# Fitting a nanobody to a Flavobacterium YopX domain protein

The target is a YopX protein domain-containing protein from Flavobacterium. The surface our nanobody covers spans helices, strands and loops, and it mixes many acidic side chains with aliphatic and aromatic ones.

Target sequence: MKYKDELVFIDNETGEKLIFNFNTWIEVIKGIIVKYTNKDSLEAEDLIMKRNFLMPETYNQVIFYSHDTEYHWAMLLVYGDNYWLNGINSDEPIDYLEWDQEYRKVNSLKEESFEFV

Starting nanobody: QVQLQESGGGLVQAGGSLRLTCALSERTISSYVLGWFRQPPGKEREFVASLKWRTESAHYTDSVKGRFTISRDNAENTLYLQMNSLKTEDTAVYYCAATKNQLARYASDYDYWGQGTQVTVSS

In silico complex, binder last:
């Protein structure tokens, strides 16, 4: 697995630091696919691999991944662009907050996928 | 779509306190970043504080650290700004805002805005 946590990026203009927990982000997306869609773990892994999330090298590349929630990224992978127009609800499930917290805990993932330092 | 409504503004003496409330629509926003911004008279809107709804992780602009506290009540679907030790320079229209952007920093990063509530701090 080539995804890593604790990647540090610095905005060259402001000196602002952020931490991207790339492995955590990918694993949460995978967990959402398995929990909230008909896909199993192998299918979720295949969708993630097909999307080919590149390891970011710059601050702006991390900003790109941060524009949407893990839930929205998961739904895009399974159902495609504009999925909410095709009867798939874009709102997070009512139990999402509780599920996300437990999922990160039991899988020893970082509490945040994106952090400012 | 998220709808936001601020309340709790008013006139207060320097050194006093106010608590602003931002009522959110009935939608779940657990992965959103929520923020408070303010627009002082004759100035541009500026960042005050932000909070990640899920973790309650908060960030503050330097001029309010130690005086202001951002918080939320998940059951009431409400964001708060507790403002203590108020100064005349805190006089502004205060706005709450929300976004799915996980690294929101600037007003331009926020998608949904309330209409604002006036806070006036007199000496």
């Amino acid at each position: 697995m080539k995804y890593k946590d604790e990647l540090v990026f610095i905005d060259n203009e402001t000196g602002e630091k952020l931490i991207f927990n790339f492995n955590t982000w990918i694993e949460v997306i995978k967990g959402i696919i398995v929990k909230y869609t008909n896909k199993d773990s192998l299918e979720a892994e295949d969708l993630i691999m097909k999307r080919n999330f590149l390891m970011p090298e710059t601050y702006n590349q991390v900003i790109f991944y941060s524009h949407d929630t893990e839930y929205h990224w998961a739904m895009l992978l399974v159902y495609g662009d504009n999925y909410w127009l095709n009867g798939i609800n874009s709102d997070e499930p009512i139990d999402y907050l509780e599920w996300d917290q437990e999922y990160r805990k039991v899988n020893s993932l970082k509490e945040e996928s994106f952090e400012f330092v | 779509q998220v709808q936001l409504q601020e309340s709790g503004g008013g006139l207060v003496q320097a050194g006093g306190s106010l608590r602003l409330t931002c009522a959110l629509s009935e939608r779940t926003i657990s992965s959103y970043v929520l923020g408070w911004f303010r627009q002082p008279p004759g100035k541009e809107r500026e960042f005050v504080a932000s909070l990640k709804w899920r973790t309650e992780s908060a960030h503050y602009t330097d001029s309010v650290k130690g005086r202001f506290t951002i918080s939320r009540d998940n059951a009431e679907n409400t964001l708060y700004l507790q403002m203590n030790s108020l100064k005349t320079e805190d006089t502004a229209v205060y706005y709450c805002a929300a976004t799915k952007n996980q690294l929101a920093r600037y007003a331009s990063d926020y998608d949904y805005w309330g209409q604002g509530t006036q806070v006036t701090v007199s000496s």

All structures and outcomes here come from computation, with nothing measured at the bench. Numbering runs sequentially along each chain, without an antibody scheme. Each candidate makes substitutions in the nanobody's binding loops (CDRs) and is compared with the incumbent, the best design so far.

## The loops across the target's helices and strands

L103P changes CDR3's Leu103, which nestles against target Ile63, Ser66, Phe114 and Phe116. The thing to know about L103P is that it greatly weakens the predicted interaction. No reliable pose emerges. Proline probably fills this hydrophobic patch poorly and may distort the loop.

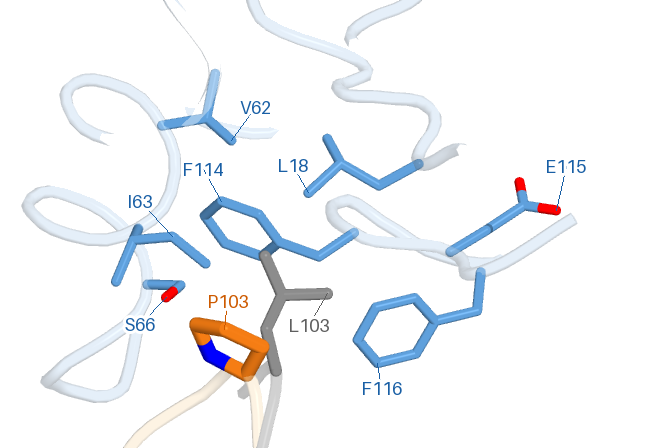
L103P laid onto the incumbent's pose, with the old side chain gray, the new one orange, and target residues including Ile63, Phe114 and Phe116 blue. Each close-up shows one of several predicted models, with close polar atoms joined by dashes; a bond that most other predictions lack is treated as absent in the text.

R54K+R105Y replaces two arginines. Arg54 forms salt bridges with target Asp100 and Glu112 and hydrogen-bonds to the Glu111 backbone; Arg105 pairs with target Asp11 and Glu16 and contacts Tyr59 and Phe116. The sequence containing both is predicted to bind more loosely. Lys54 keeps the Asp100 bridge but loses Glu111 and Glu112, while Tyr105 only grazes Glu16. New contacts from binder Ser57 and His59 apparently cannot make up for the lost charge pairs.

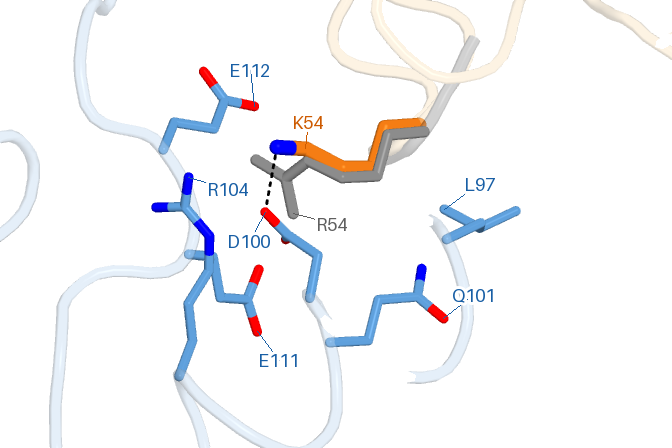
R54K beside target Asp100, Glu111 and Glu112.

R27G changes CDR1's Arg27, a salt-bridge partner of target Asp91. Here is the call: predicted binding is sharply down. The nanobody has no dependable placement, perhaps because the bridge is gone or because glycine loosens the loop.

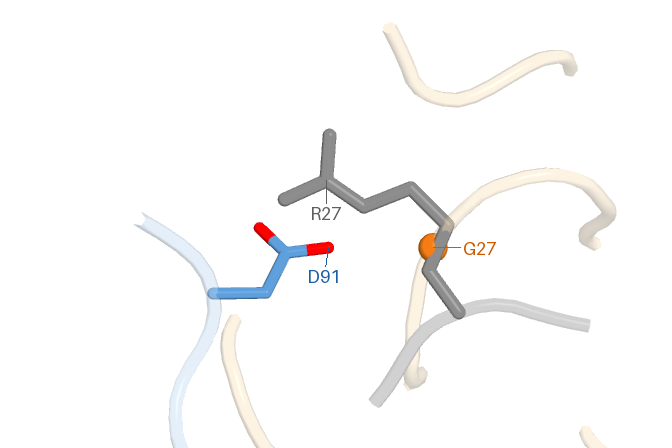
R27G beside target Asp91.

R54G+R105T puts small residues where the arginines reach target Asp100 and Glu112, and Asp11 and Glu16. The pair greatly weakens the modelled interaction. The pose becomes uncertain, plausibly because both acidic clusters lose a partner at once.

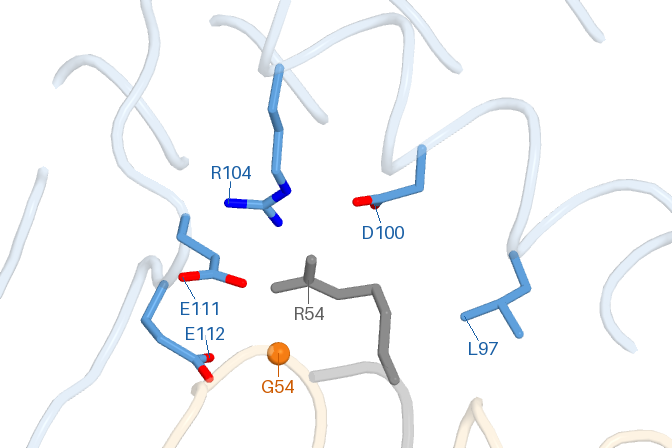
R54G laid onto the incumbent's pose near target Asp100 and Glu112.

R54Y+T55W makes aromatic residues of Arg54 and Thr55, which both contact target Glu111 and Glu112. This sequence is expected to bind far more loosely. No convincing complex forms; bulky rings seem poor replacements for charge pairs and hydrogen bonds here.

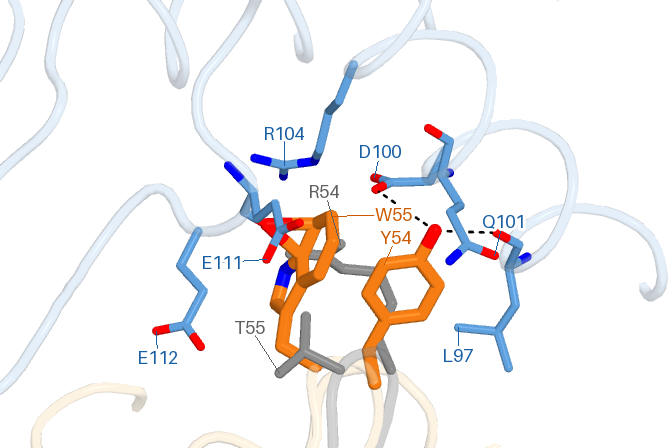
R54Y+T55W near target Asp100, Glu111 and Glu112.

S31K+R105F alters Ser31, which rests on target Thr69 and hydrogen-bonds to Glu92, along with Arg105, the partner of target Asp11 and Glu16. The call is that computed binding falls steeply. There is no trustworthy pose to inspect, but phenylalanine cannot form salt bridges, and lysine may crowd the serine's site.

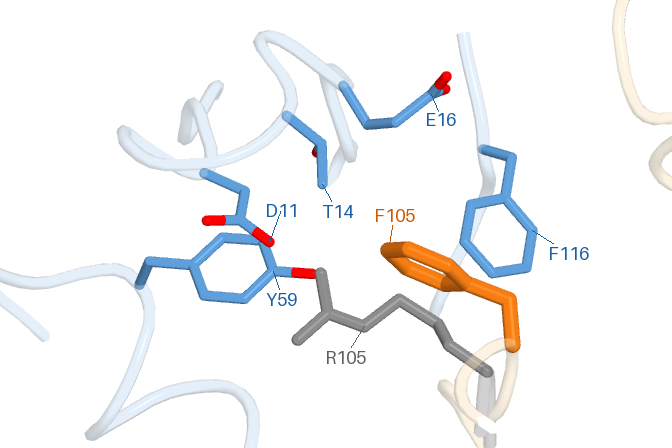
R105F near target Asp11, Glu16 and Phe116.

## The surface around target Thr69 and Glu92

S30G+S31Y changes Ser30, which lies against target Leu97, and Ser31, beside target Thr69 and Glu92. The thing to know is that this weakens the predicted interaction. Gly30 only brushes Leu97, and Tyr31 leans on Glu92 without the old hydrogen bonds. These losses, with reduced packing by binder Arg54, probably outweigh gains at binder His59 and Lys100.

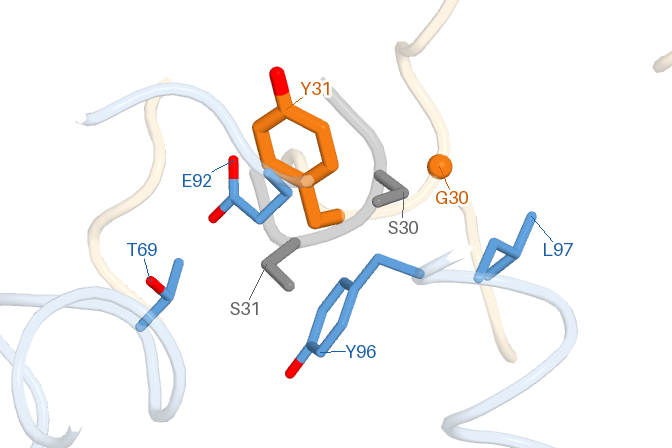
S30G+S31Y near target Thr69, Glu92 and Leu97.

S57K+K100R replaces Ser57, which skims target Glu112, and Lys100, which rests on target Thr69. The sequence containing them is predicted to bind more tightly, and it becomes the incumbent. Lys57 bridges to target Glu111 and lies against Glu112, while Arg100 keeps Thr69 and adds a hydrogen bond to target His72. Added positive charge and arginine's longer reach could each help, and their contributions cannot be separated.

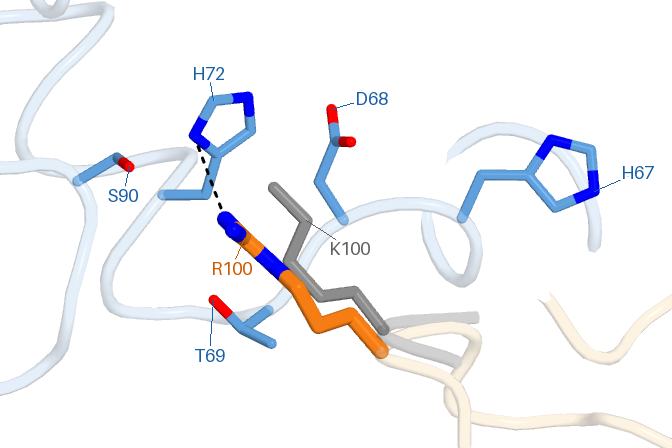
K100R near target Asp68, Thr69 and His72.

S30A removes the hydroxyl of Ser30, which in this incumbent hydrogen-bonds to target Glu92 and touches Leu97. Here is the call for S30A: predicted binding is up, and the substitution is kept. Ala30 retains Leu97 without that hydrogen bond. The contacts do not explain the gain, though a methyl group may suit the neighbouring leucine better.

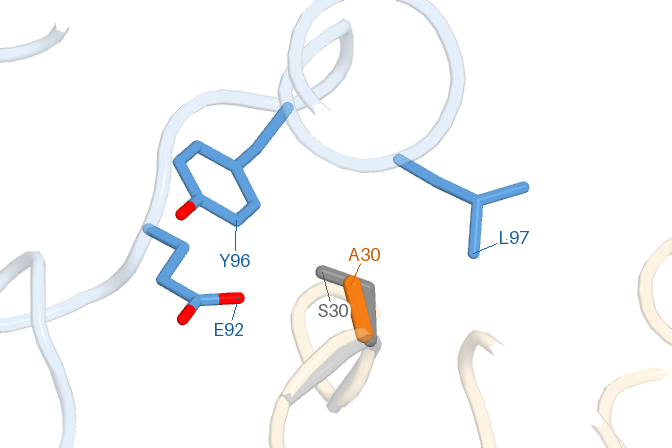
S30A near target Glu92, Tyr96 and Leu97.

## The acidic clusters and the hydrophobic patch

R54E+R100E reverses the charges of Arg54, paired with target Asp100 and Glu112, and Arg100, now paired with target Asp68. These substitutions severely weaken the computed interaction. No credible pose remains, most likely because the new carboxylates repel the target's own.

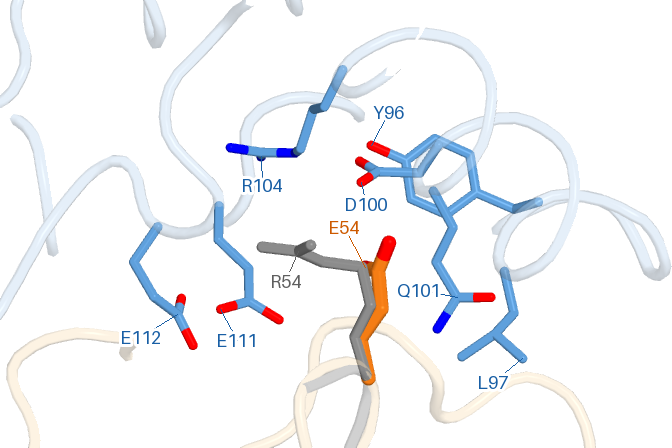
R54E laid onto the incumbent's pose near target Asp100 and Glu112.

E26R+S31H changes Glu26, close to the like-charged target Asp91, and Ser31, hydrogen-bonded to target Glu92. This sequence is predicted to bind much more loosely. Its placement is unresolved. Arginine ought to complement Asp91, so suspicion falls on histidine's bulk, although neither substitution is tested alone.

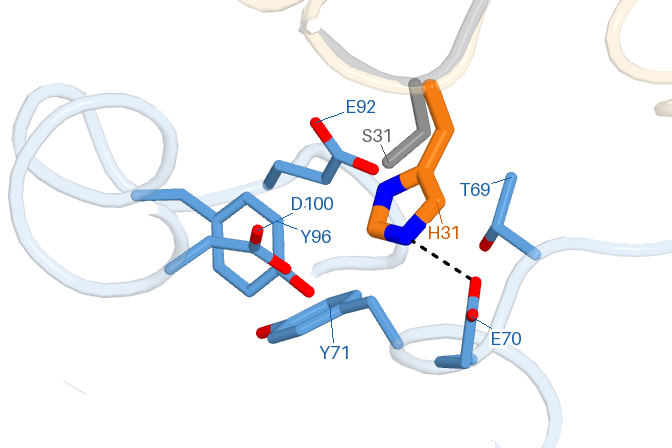
S31H near target Thr69, Glu92 and Tyr96.

T55Q+L103F enlarges Thr55, beside target Glu111 and Glu112, and Leu103, in the hydrophobic patch. The call: modelled binding is far down. Gln55 trades its hydrogen bond to Glu112 for one to the Glu111 backbone. Phe103 gains target Leu18 and Tyr59 but leaves Ser66 and Phe114, and binder Arg54 loses its Glu112 bridge and Leu97 contact. The larger side chains may push the loops out of register.

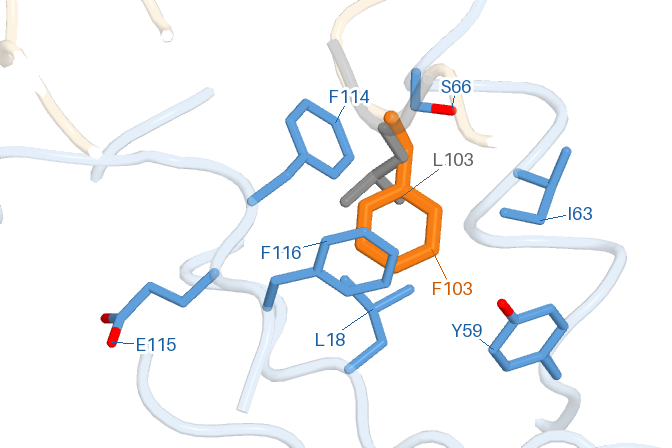
L103F among target Leu18, Tyr59, Ile63 and Phe116.

S31Q+L103Y enlarges Ser31, at target Thr69 and Glu92, and Leu103, at target Ile63, Ser66, Phe114 and Phe116. What matters about this pair is that it greatly weakens the predicted interaction. No secure pose appears, consistent with limited room at either site.

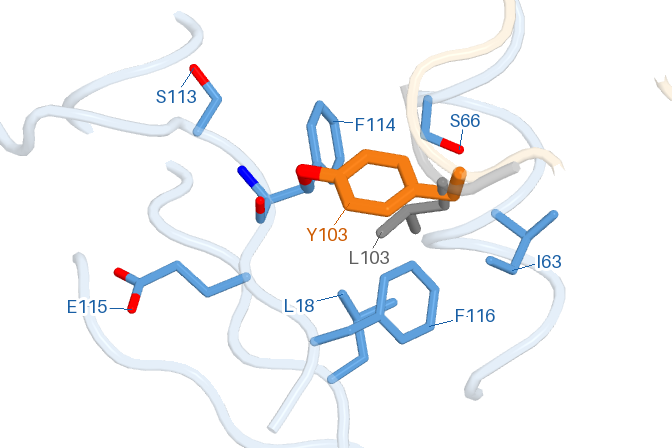
L103Y among target Ile63, Phe114 and Phe116.

## CDR1 and the target loop at Asp91

E26K+A104P replaces Glu26, still near target Asp91, and Ala104, which grazes target Phe116. The sequence containing both is predicted to bind more tightly and takes over as incumbent. Lys26 forms a salt bridge with Asp91, Pro104 still only grazes Phe116, and binder Leu103 gains contact with target Glu115. Turning repulsion into attraction is a likely reason, but proline may also steady CDR3.

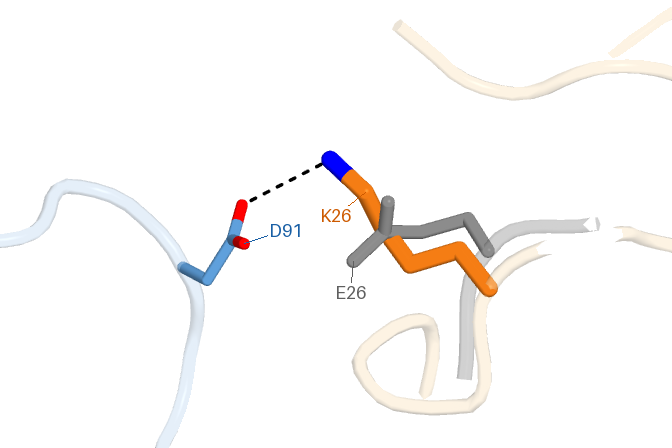
E26K beside target Asp91.

R27K+Y106N changes Arg27 and Tyr106, neither of which has a lasting target contact in this incumbent. Here is the call: predicted binding is about flat, so the incumbent stays. The new residues also find no stable partner, which probably explains the indifference.

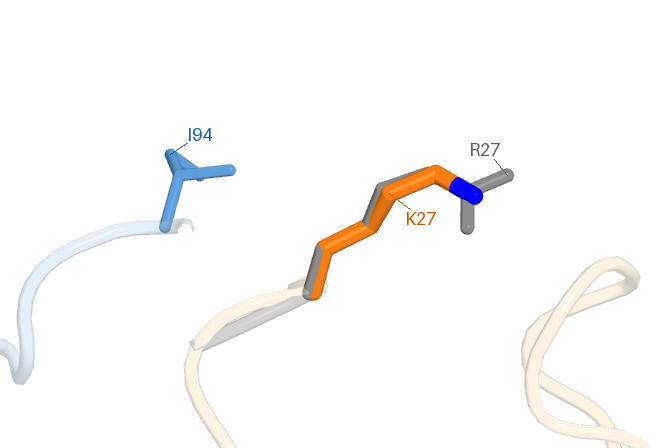
R27K with target Ile94.

T28S trims a methyl group from Thr28, which rests against target Asp91 and Glu92. The thing to know about T28S is that it leaves the modelled interaction essentially alone, and it is not kept. Serine makes the same contacts, suggesting the methyl contributes little.

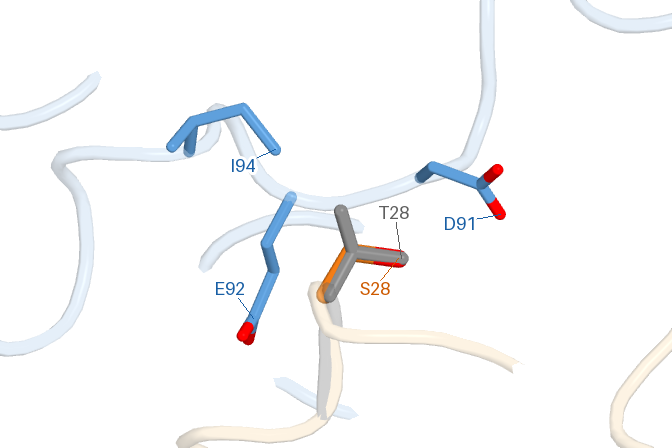
T28S near target Asp91, Glu92 and Ile94.

R27L+Y106D puts leucine and aspartate in place of the unengaged Arg27 and Tyr106. This sequence is predicted to bind about as tightly as the incumbent, which is retained. Neither new residue holds a target contact. Binder Thr28 shifts from target Asp91 to Ile94, while Ala30 and Lys57 lose the links they had acquired to target Glu92 and Glu115. Position 27 thus seems to need no charge here; the R27G result may reflect glycine's flexibility, or a reliance on the Asp91 bridge before Lys26 supplied one.

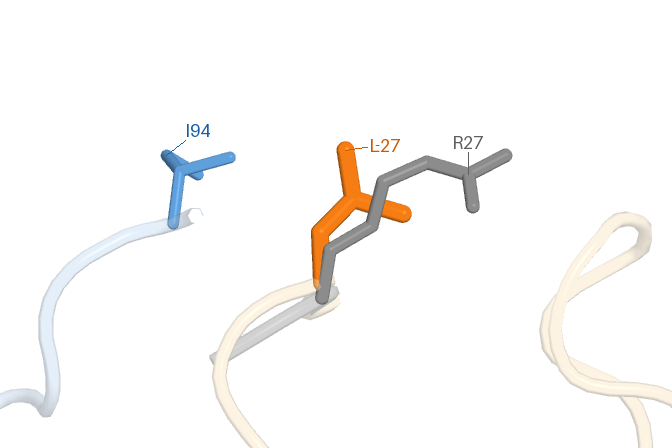
R27L with target Ile94.

## The whole interface

The best design carries E26K+S30A+S57K+K100R+A104P. Its interface is confidently modelled, and its predicted binding is far better than the starting nanobody's.

Final nanobody: QVQLQESGGGLVQAGGSLRLTCALSKRTIASYVLGWFRQPPGKEREFVASLKWRTEKAHYTDSVKGRFTISRDNAENTLYLQMNSLKTEDTAVYYCAATRNQLPRYASDYDYWGQGTQVTVSS

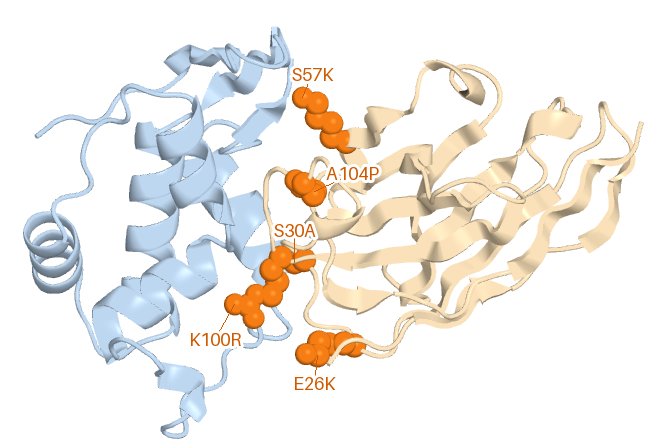
The final complex, with the target pale blue, the binder pale orange, and side chains that differ from the start as orange spheres.

The predictions favor a binder that meets this target's acids with positive side chains. Binder Arg54 pairs with target Asp100 and Glu112, Lys52 with target Glu112, and Arg105 with target Asp11 and Glu16. Binder Lys26, Lys57 and Arg100 extend the pattern to target Asp91, Glu115 and Asp68, respectively, though each arrives alongside another substitution.

Among these charges, the predictions favor modest sizes: Ala30 against target Leu97, Ser31 and Thr55 hydrogen-bonded to target Glu92 and Glu112, and Leu103 on the hydrophobic patch. Binder Gln102, never varied, adds a backbone hydrogen bond to target Ser66. In the final background, binder positions 27, 28 and 106 tolerate the substitutions tried.

The predictions disfavor proline at binder position 103 and, in the starting design, glycine at 27. They also disfavor every candidate that replaces Arg54 or Arg105 or enlarges Ser31, Thr55 or Leu103, although that evidence comes from paired substitutions and cannot assign blame to one residue.